The target was a nuclear transport factor 2 family protein from Microbacterium.

Target sequence: MNEVERRLDRVESELAIHRLAAEYCHGADKRDLDRFLAVWAPTGVWHIDDDARFEGREAIARVVQAQWRTFPQYVHWTTNHTVSVDGDTAHGECDVAVLVHLHSGRWVRTGGTYRDQYRRIDGRWLITHRDASTRFDVDPTPNEDEIRLRFEDG

Starting minibinder sequence: DEAEELGEELFEFKFFDGGKMSPEQRKALRKLVKKMMNFLVFGDDEDIDLSEIKEEFEELKEKL

Predicted starting complex, target first:
């Protein structure tokens, strides 16, 4: 591989890895299981705060489906992506913000950091490990009680 | 359906009452959230008692 091809491979790899973060959010937020699972390696590990670990696509599917059963809806945004590629392995991180709708009618904001590991498997970049850490606790909207009761006044 | 309702309640409690907790109480809440997550994901495949989770949550709420 000449130097130009090597540089293109690095650029293409970084773009593909950034896309994984976006596809994760689309899959989760739109309840698209196939799209969500497609970002993960078959042996992928989802580590959520402290010691909650879920290994493999079957376990990962159970986690996201449990979230869908628990919450009426949510929306994820990821930003501040950094990625370091070394051949067929990579690592990176991004920040995430999530807006969650509760059955009470309230909306809550949460967020944190994803620290990720990736591998290129059969020409495709996939998430092999995502460490999701909550960084801020509760930041309710200023008028959450008013919002919840507003339809009764108007 | 009962499990999902409890899970959402625990999540909401974290957001709206977590600031009133001592470090020890926050640690207890995190442990409880972990138990609840495992129950929602694995259910009967784990030796997890939903009634125990519910009882621990009520005890935590009573101390606030």

All structures and effects described here were computed, and none was confirmed by experiment.

## Trial 1: E8Y and E12W

E8Y and E12W put aromatic rings on the binder's first helix. Glu8 had lain against target Phe71, Leu102 and His103, hydrogen bonding to the histidine's backbone and side chain. Glu12 had touched target Leu102, with a hydrogen bond to Ser104 and a salt bridge to Arg106.

The pair was predicted to diminish binding greatly and was dropped. No reliable bound arrangement emerged. Lost polar bonds or added bulk at either position could have been responsible.

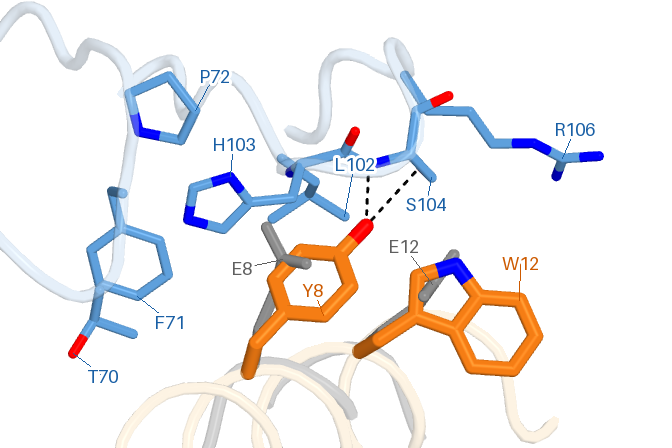
E8Y and E12W near target Phe71, Leu102, His103, Ser104 and Arg106, with old side chains gray, new ones orange and target residues blue. These views use one predicted model apiece and draw its polar contacts as dashes; the text follows the consensus of the predictions, so the two can differ.

## Trial 2: E8L and F11Y

E8L removed the binder carboxylate that bonded to target His103. F11Y added a hydroxyl to Phe11, whose ring had rested among target Phe71, Val100, Leu102 and Val108.

The predicted effect was negative, and the starting design remained the running best. The binder shifted, with Leu8 meeting target Thr70 and His103, and Tyr11 meeting target Thr70 and Phe71. The ring had withdrawn from the valines and leucine, perhaps because a hydroxyl is costly to bury, although E8L may also have contributed.

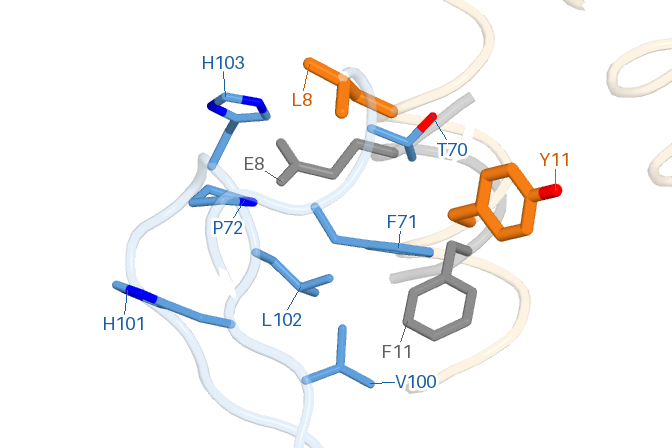
E8L and F11Y beside target Thr70, Phe71, Val100, Leu102 and His103.

## Trial 3: L10I and N38Q

L10I altered binder Leu10, which had no consistent target contact. N38Q lengthened Asn38, on the second helix, which had grazed target Phe54.

These replacements were predicted to boost binding, and both entered the running best. Ile10 stayed clear of the target, while Gln38 brushed target Ala52 and Phe54. So small a difference in contacts did not explain the gain.

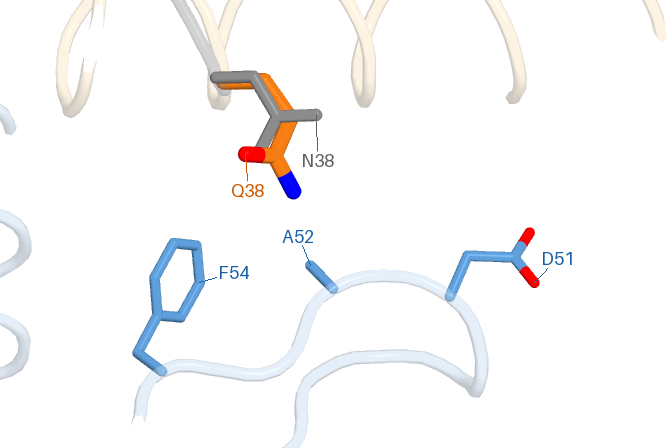
N38Q near target Asp51, Ala52 and Phe54.

## Trial 4: K34L and L40P

K34L and L40P both fell in the binder's second helix. Lys34 had leaned on target Asp51, and the backbone of Leu40 had hydrogen bonded to target Arg69.

A strongly negative predicted effect ruled the pair out. The binder could not be placed with confidence. Proline lacks the amide hydrogen that a helix uses, making distortion plausible, but its effect was not separated from that of K34L.

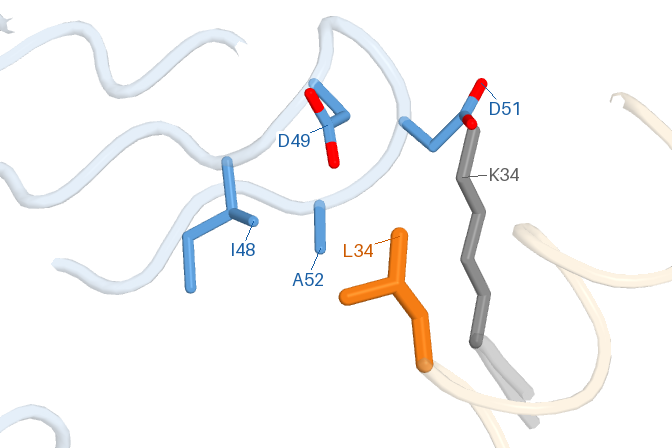
K34L beside target Ile48, Asp49, Asp51 and Ala52.

## Trial 5: F16Y and R30K

F16Y added a hydroxyl to binder Phe16, which had lain against target Arg106 and Val108. R30K exchanged basic residues at a position with no regular target partner.

The predicted effect was positive, and both were carried forward. Tyr16 contacted target Arg106 and Pro140 and hydrogen bonded to the backbone of Trp107, while binder Lys30 just reached target Asp50. Binder Phe15 lost contact with target Arg109. The new hydrogen bond may have helped, but this trial could not assign the credit.

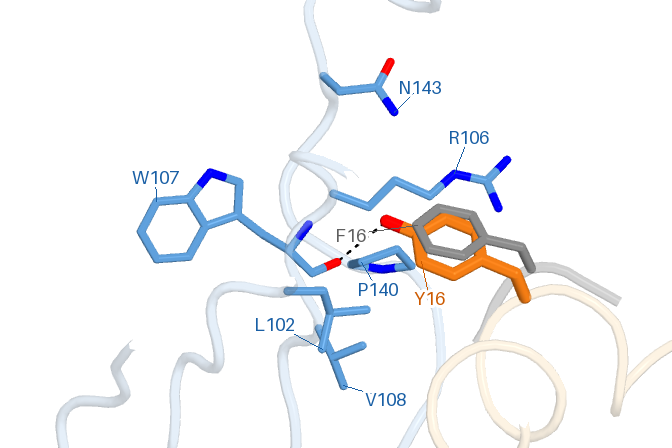
F16Y among target Arg106, Trp107, Val108 and Pro140.

## Trial 6: F11M and K30I

F11M put a flexible chain in place of the binder ring seated among target Phe71, Val100, Leu102 and Val108. K30I replaced the lysine that skimmed target Asp50.

Binding was predicted to diminish sharply, so neither was kept. Met11 retained only target Phe71, and Ile30 had no lasting contact. The binder moved, and its Tyr16 lost the bond to target Trp107. Methionine probably filled the nonpolar patch less well than a flat ring, though it was not tested alone.

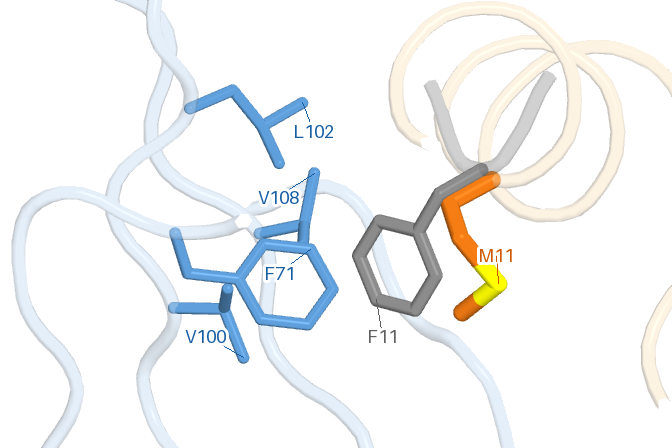
F11M facing target Phe71, Val100, Leu102 and Val108.

## Trial 7: K30F and K34V

K30F and K34V made two binder lysines hydrophobic. Lys30 had lightly touched target Asp50, whereas Lys34 had no persistent contact in the model of this running best.

The predicted effect was strongly negative, and the pair was discarded. No dependable complex was obtained. Losing positive charge near target Asp50 and Asp51 might have mattered, as might valine's poor fit to a helix.

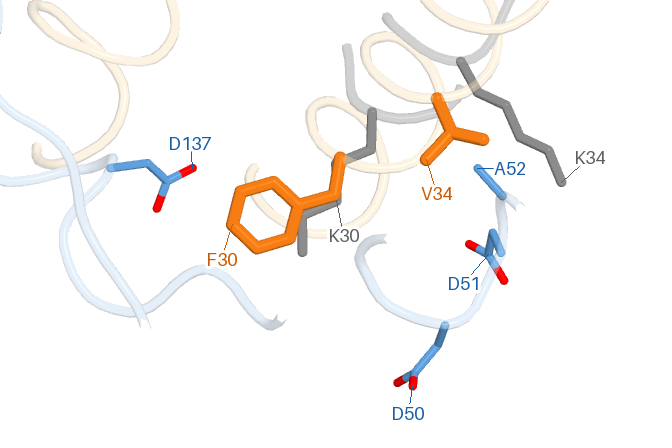
K30F and K34V near target Asp50, Asp51, Ala52 and Asp137.

## Trial 8: G18I

G18I placed a branched side chain at Gly18, in the binder's first helix, where there had been no sustained target contact.

This replacement alone was predicted to diminish binding greatly, and glycine stayed. Ile18 only grazed target Asp137. Binder Tyr16 gained target Val108, but binder Phe11 lost target Val100, Leu102 and Val108. The added bulk apparently unseated a ring two helical turns away.

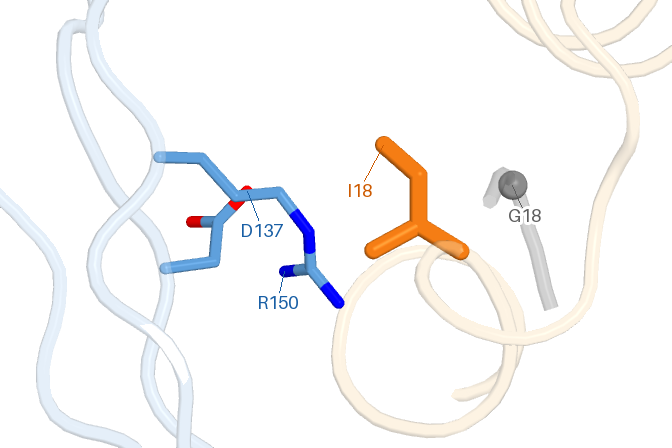
G18I near target Asp137 and Arg150.

## Trial 9: F15A

F15A trimmed binder Phe15 to a methyl side chain. Its ring had touched target Val108, Thr110 and Asp137.

The replacement was predicted to boost binding and joined the running best. Ala15 contacted target Val108 and Val138, and binder Lys14 gained a salt bridge to target Asp137. Removing the ring likely gave that aspartate access to a more suitable, charged partner.

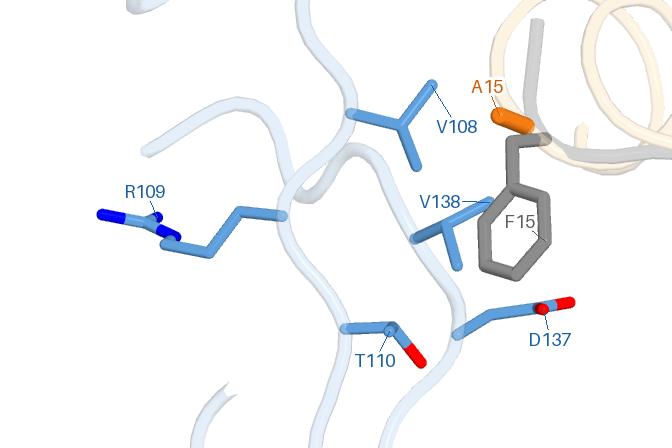
F15A beside target Val108, Thr110, Asp137 and Val138.

## Trial 10: E4N and F11E

E4N neutralized binder Glu4, which had touched target Arg69 and Thr70 and formed a salt bridge with the arginine. F11E put a charge in place of the ring on the target's nonpolar patch.

The pair had a large negative predicted effect and was set aside. Asn4 kept only target Thr70, and Glu11 only target Phe71. As the binder shifted, its Glu12 and Lys14 lost their respective bonds to target Ser104 and Asp137. A carboxylate facing hydrocarbon was a likely cause, although E4N could have shared the blame.

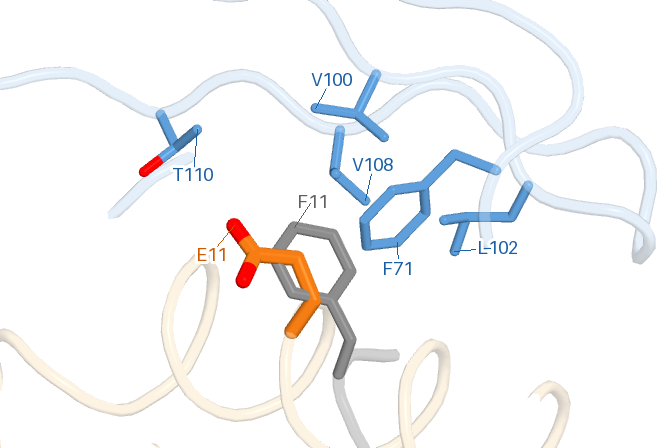
F11E facing target Phe71, Val100, Leu102 and Val108.

## Trial 11: K34S

K34S shortened binder Lys34, which in the current model rested on target Asp51.

Predicted binding was essentially unchanged, and the running best kept lysine. Ser34 made glancing contact with target Asp51 and Ala52. Neither length nor charge seemed essential here, suggesting that the earlier setbacks with K34L and K34V involved more than the loss of this lysine.

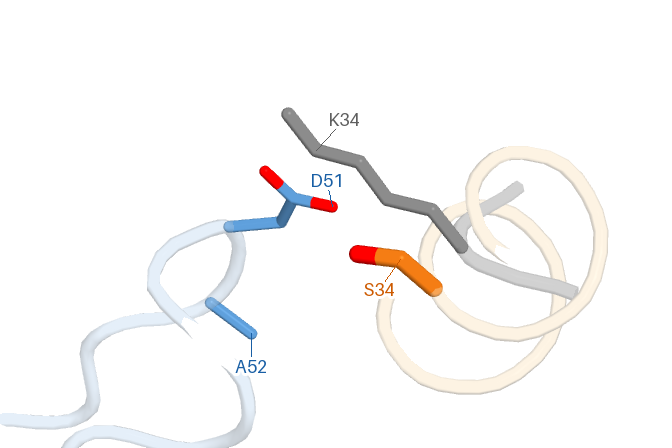
K34S next to target Asp51 and Ala52.

## Trial 12: L40A

L40A cut back binder Leu40, whose backbone had bonded to target Arg69.

The predicted effect was negative, so leucine remained. Ala40 merely brushed target Ala66 and Arg69, and the hydrogen bond was gone. Because alanine offers the same backbone groups, the larger side chain presumably helped to position them.

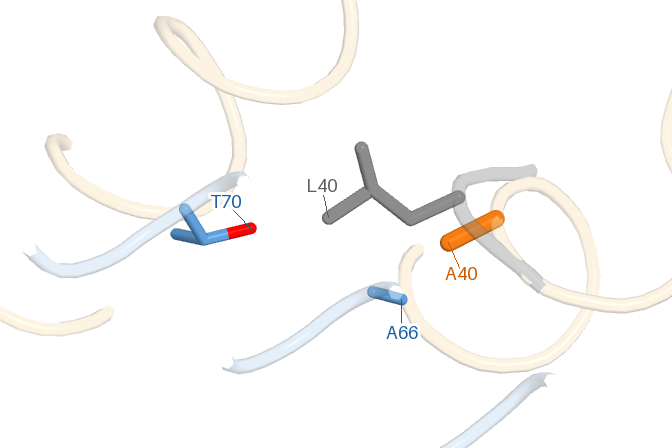
L40A near target Ala66 and Thr70.

## Trial 13: G7R and V41G

G7R enlarged binder Gly7, which had scarcely reached target Thr70. V41G removed a side chain nestled against target Phe54, Arg62 and Val63.

Together they were predicted to diminish binding, and neither was retained. Arg7 lay against target Thr70, but Gly41 only skimmed target Phe54 and Arg62, and binder Leu40 lost its bond to target Arg69. Reduced nonpolar contact and a more flexible second helix offered a plausible explanation, with the role of G7R unresolved.

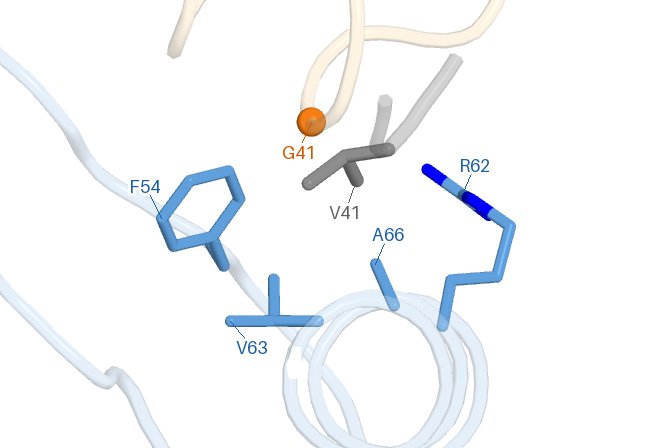
V41G beside target Phe54, Arg62, Val63 and Ala66.

## Trial 14: E8L

E8L, now made alone, replaced the binder glutamate that touched target Phe71 and Leu102 and hydrogen bonded to His103.

Predicted binding diminished steeply, and glutamate stayed. The binder had no trustworthy placement. Leucine's side chain cannot hydrogen bond, so the bonds to target His103 were probably important. Why the loss had been milder alongside F11Y, in the starting design, was unclear.

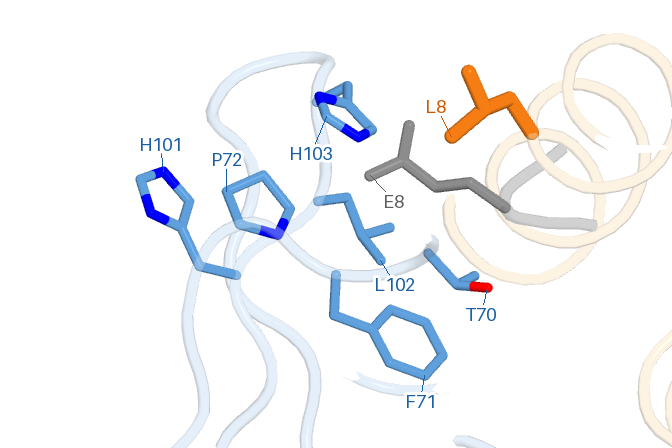
E8L near target Phe71, Leu102 and His103.

## Trial 15: Y16F

Y16F removed the hydroxyl of binder Tyr16, which had contacted target Arg106 and Asp139 and bonded to the backbone of Trp107.

The predicted effect was about neutral, leaving tyrosine in the running best. Phe16 rested on target Arg106, Val108 and Pro140, and binder Lys30 gained contact with target Asp51. Either ring appeared adequate, which cautioned against crediting the gain in trial 5 to the hydrogen bond.

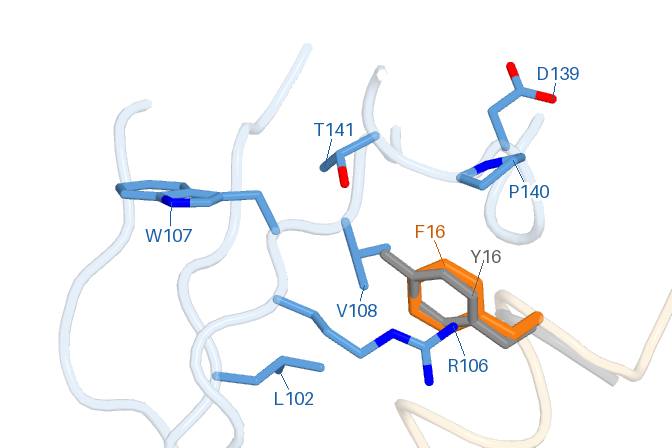
Y16F among target Arg106, Trp107, Val108, Asp139 and Pro140.

## Trial 16: E4A and E5R

E4A removed the binder side chain that touched target Thr70 and formed a salt bridge with Arg69. E5R reversed the charge of binder Glu5, which had no stable target contact.

The pair was predicted to boost binding and was adopted. Ala4 still touched target Arg69, whose salt bridge passed to binder Asp1. Arg5 hydrogen bonded to target His103 and the backbones of Arg69 and Thr70. Arginine's reach and hydrogen bond donors plausibly suited this site, though neither replacement was isolated.

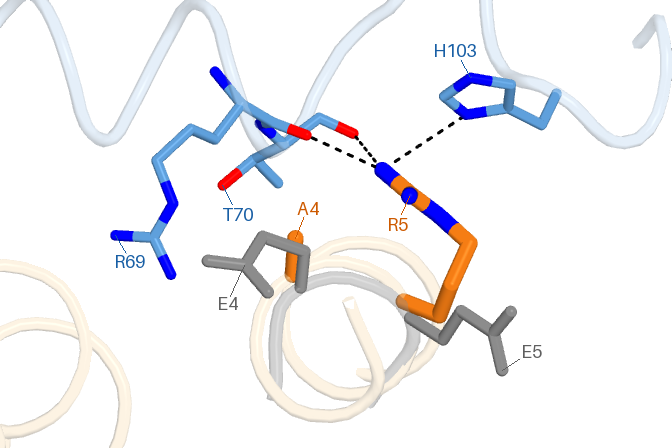
E4A and E5R beside target Arg69, Thr70 and His103.

## What the predictions favored

The overall best design carried E4A, E5R, L10I, F15A, F16Y, R30K and N38Q. Its interface was modelled with confidence, and it was predicted to bind far better than the starting design.

Final sequence: DEAARLGEEIFEFKAYDGGKMSPEQRKALKKLVKKMMQFLVFGDDEDIDLSEIKEEFEELKEKL

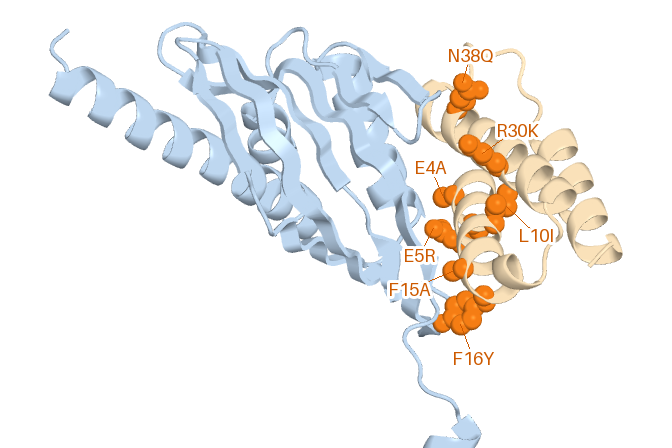
The final complex, with the target pale blue, the binder pale orange and side chains that differ from the start as orange spheres.

On the binder's first helix, the predictions favored Phe11 on the nonpolar patch of target Phe71, Val100, Leu102 and Val108, flanked by Glu8 for target His103 and, less directly tested, Glu12 for target Ser104 and Arg106. They preferred a small residue at position 15, with Lys14 pairing with target Asp137, and accepted tyrosine or phenylalanine at 16. Ala4 and Arg5 were favored together near target Arg69.

On the second helix, they favored Leu40 for its backbone bond to target Arg69 and, probably, a nonpolar side chain at 41, joining binder Met37 and Phe42 around target Phe54. Position 34 tolerated lysine or serine.

The predictions argued against a hydrophobic residue at binder position 8, branched bulk at 18 and trimming Leu40. On the weaker evidence of paired replacements, they also disfavored tyrosine, methionine or glutamate at 11, tryptophan at 12, hydrophobic residues at 30 and 34, and proline at 40 or glycine at 41.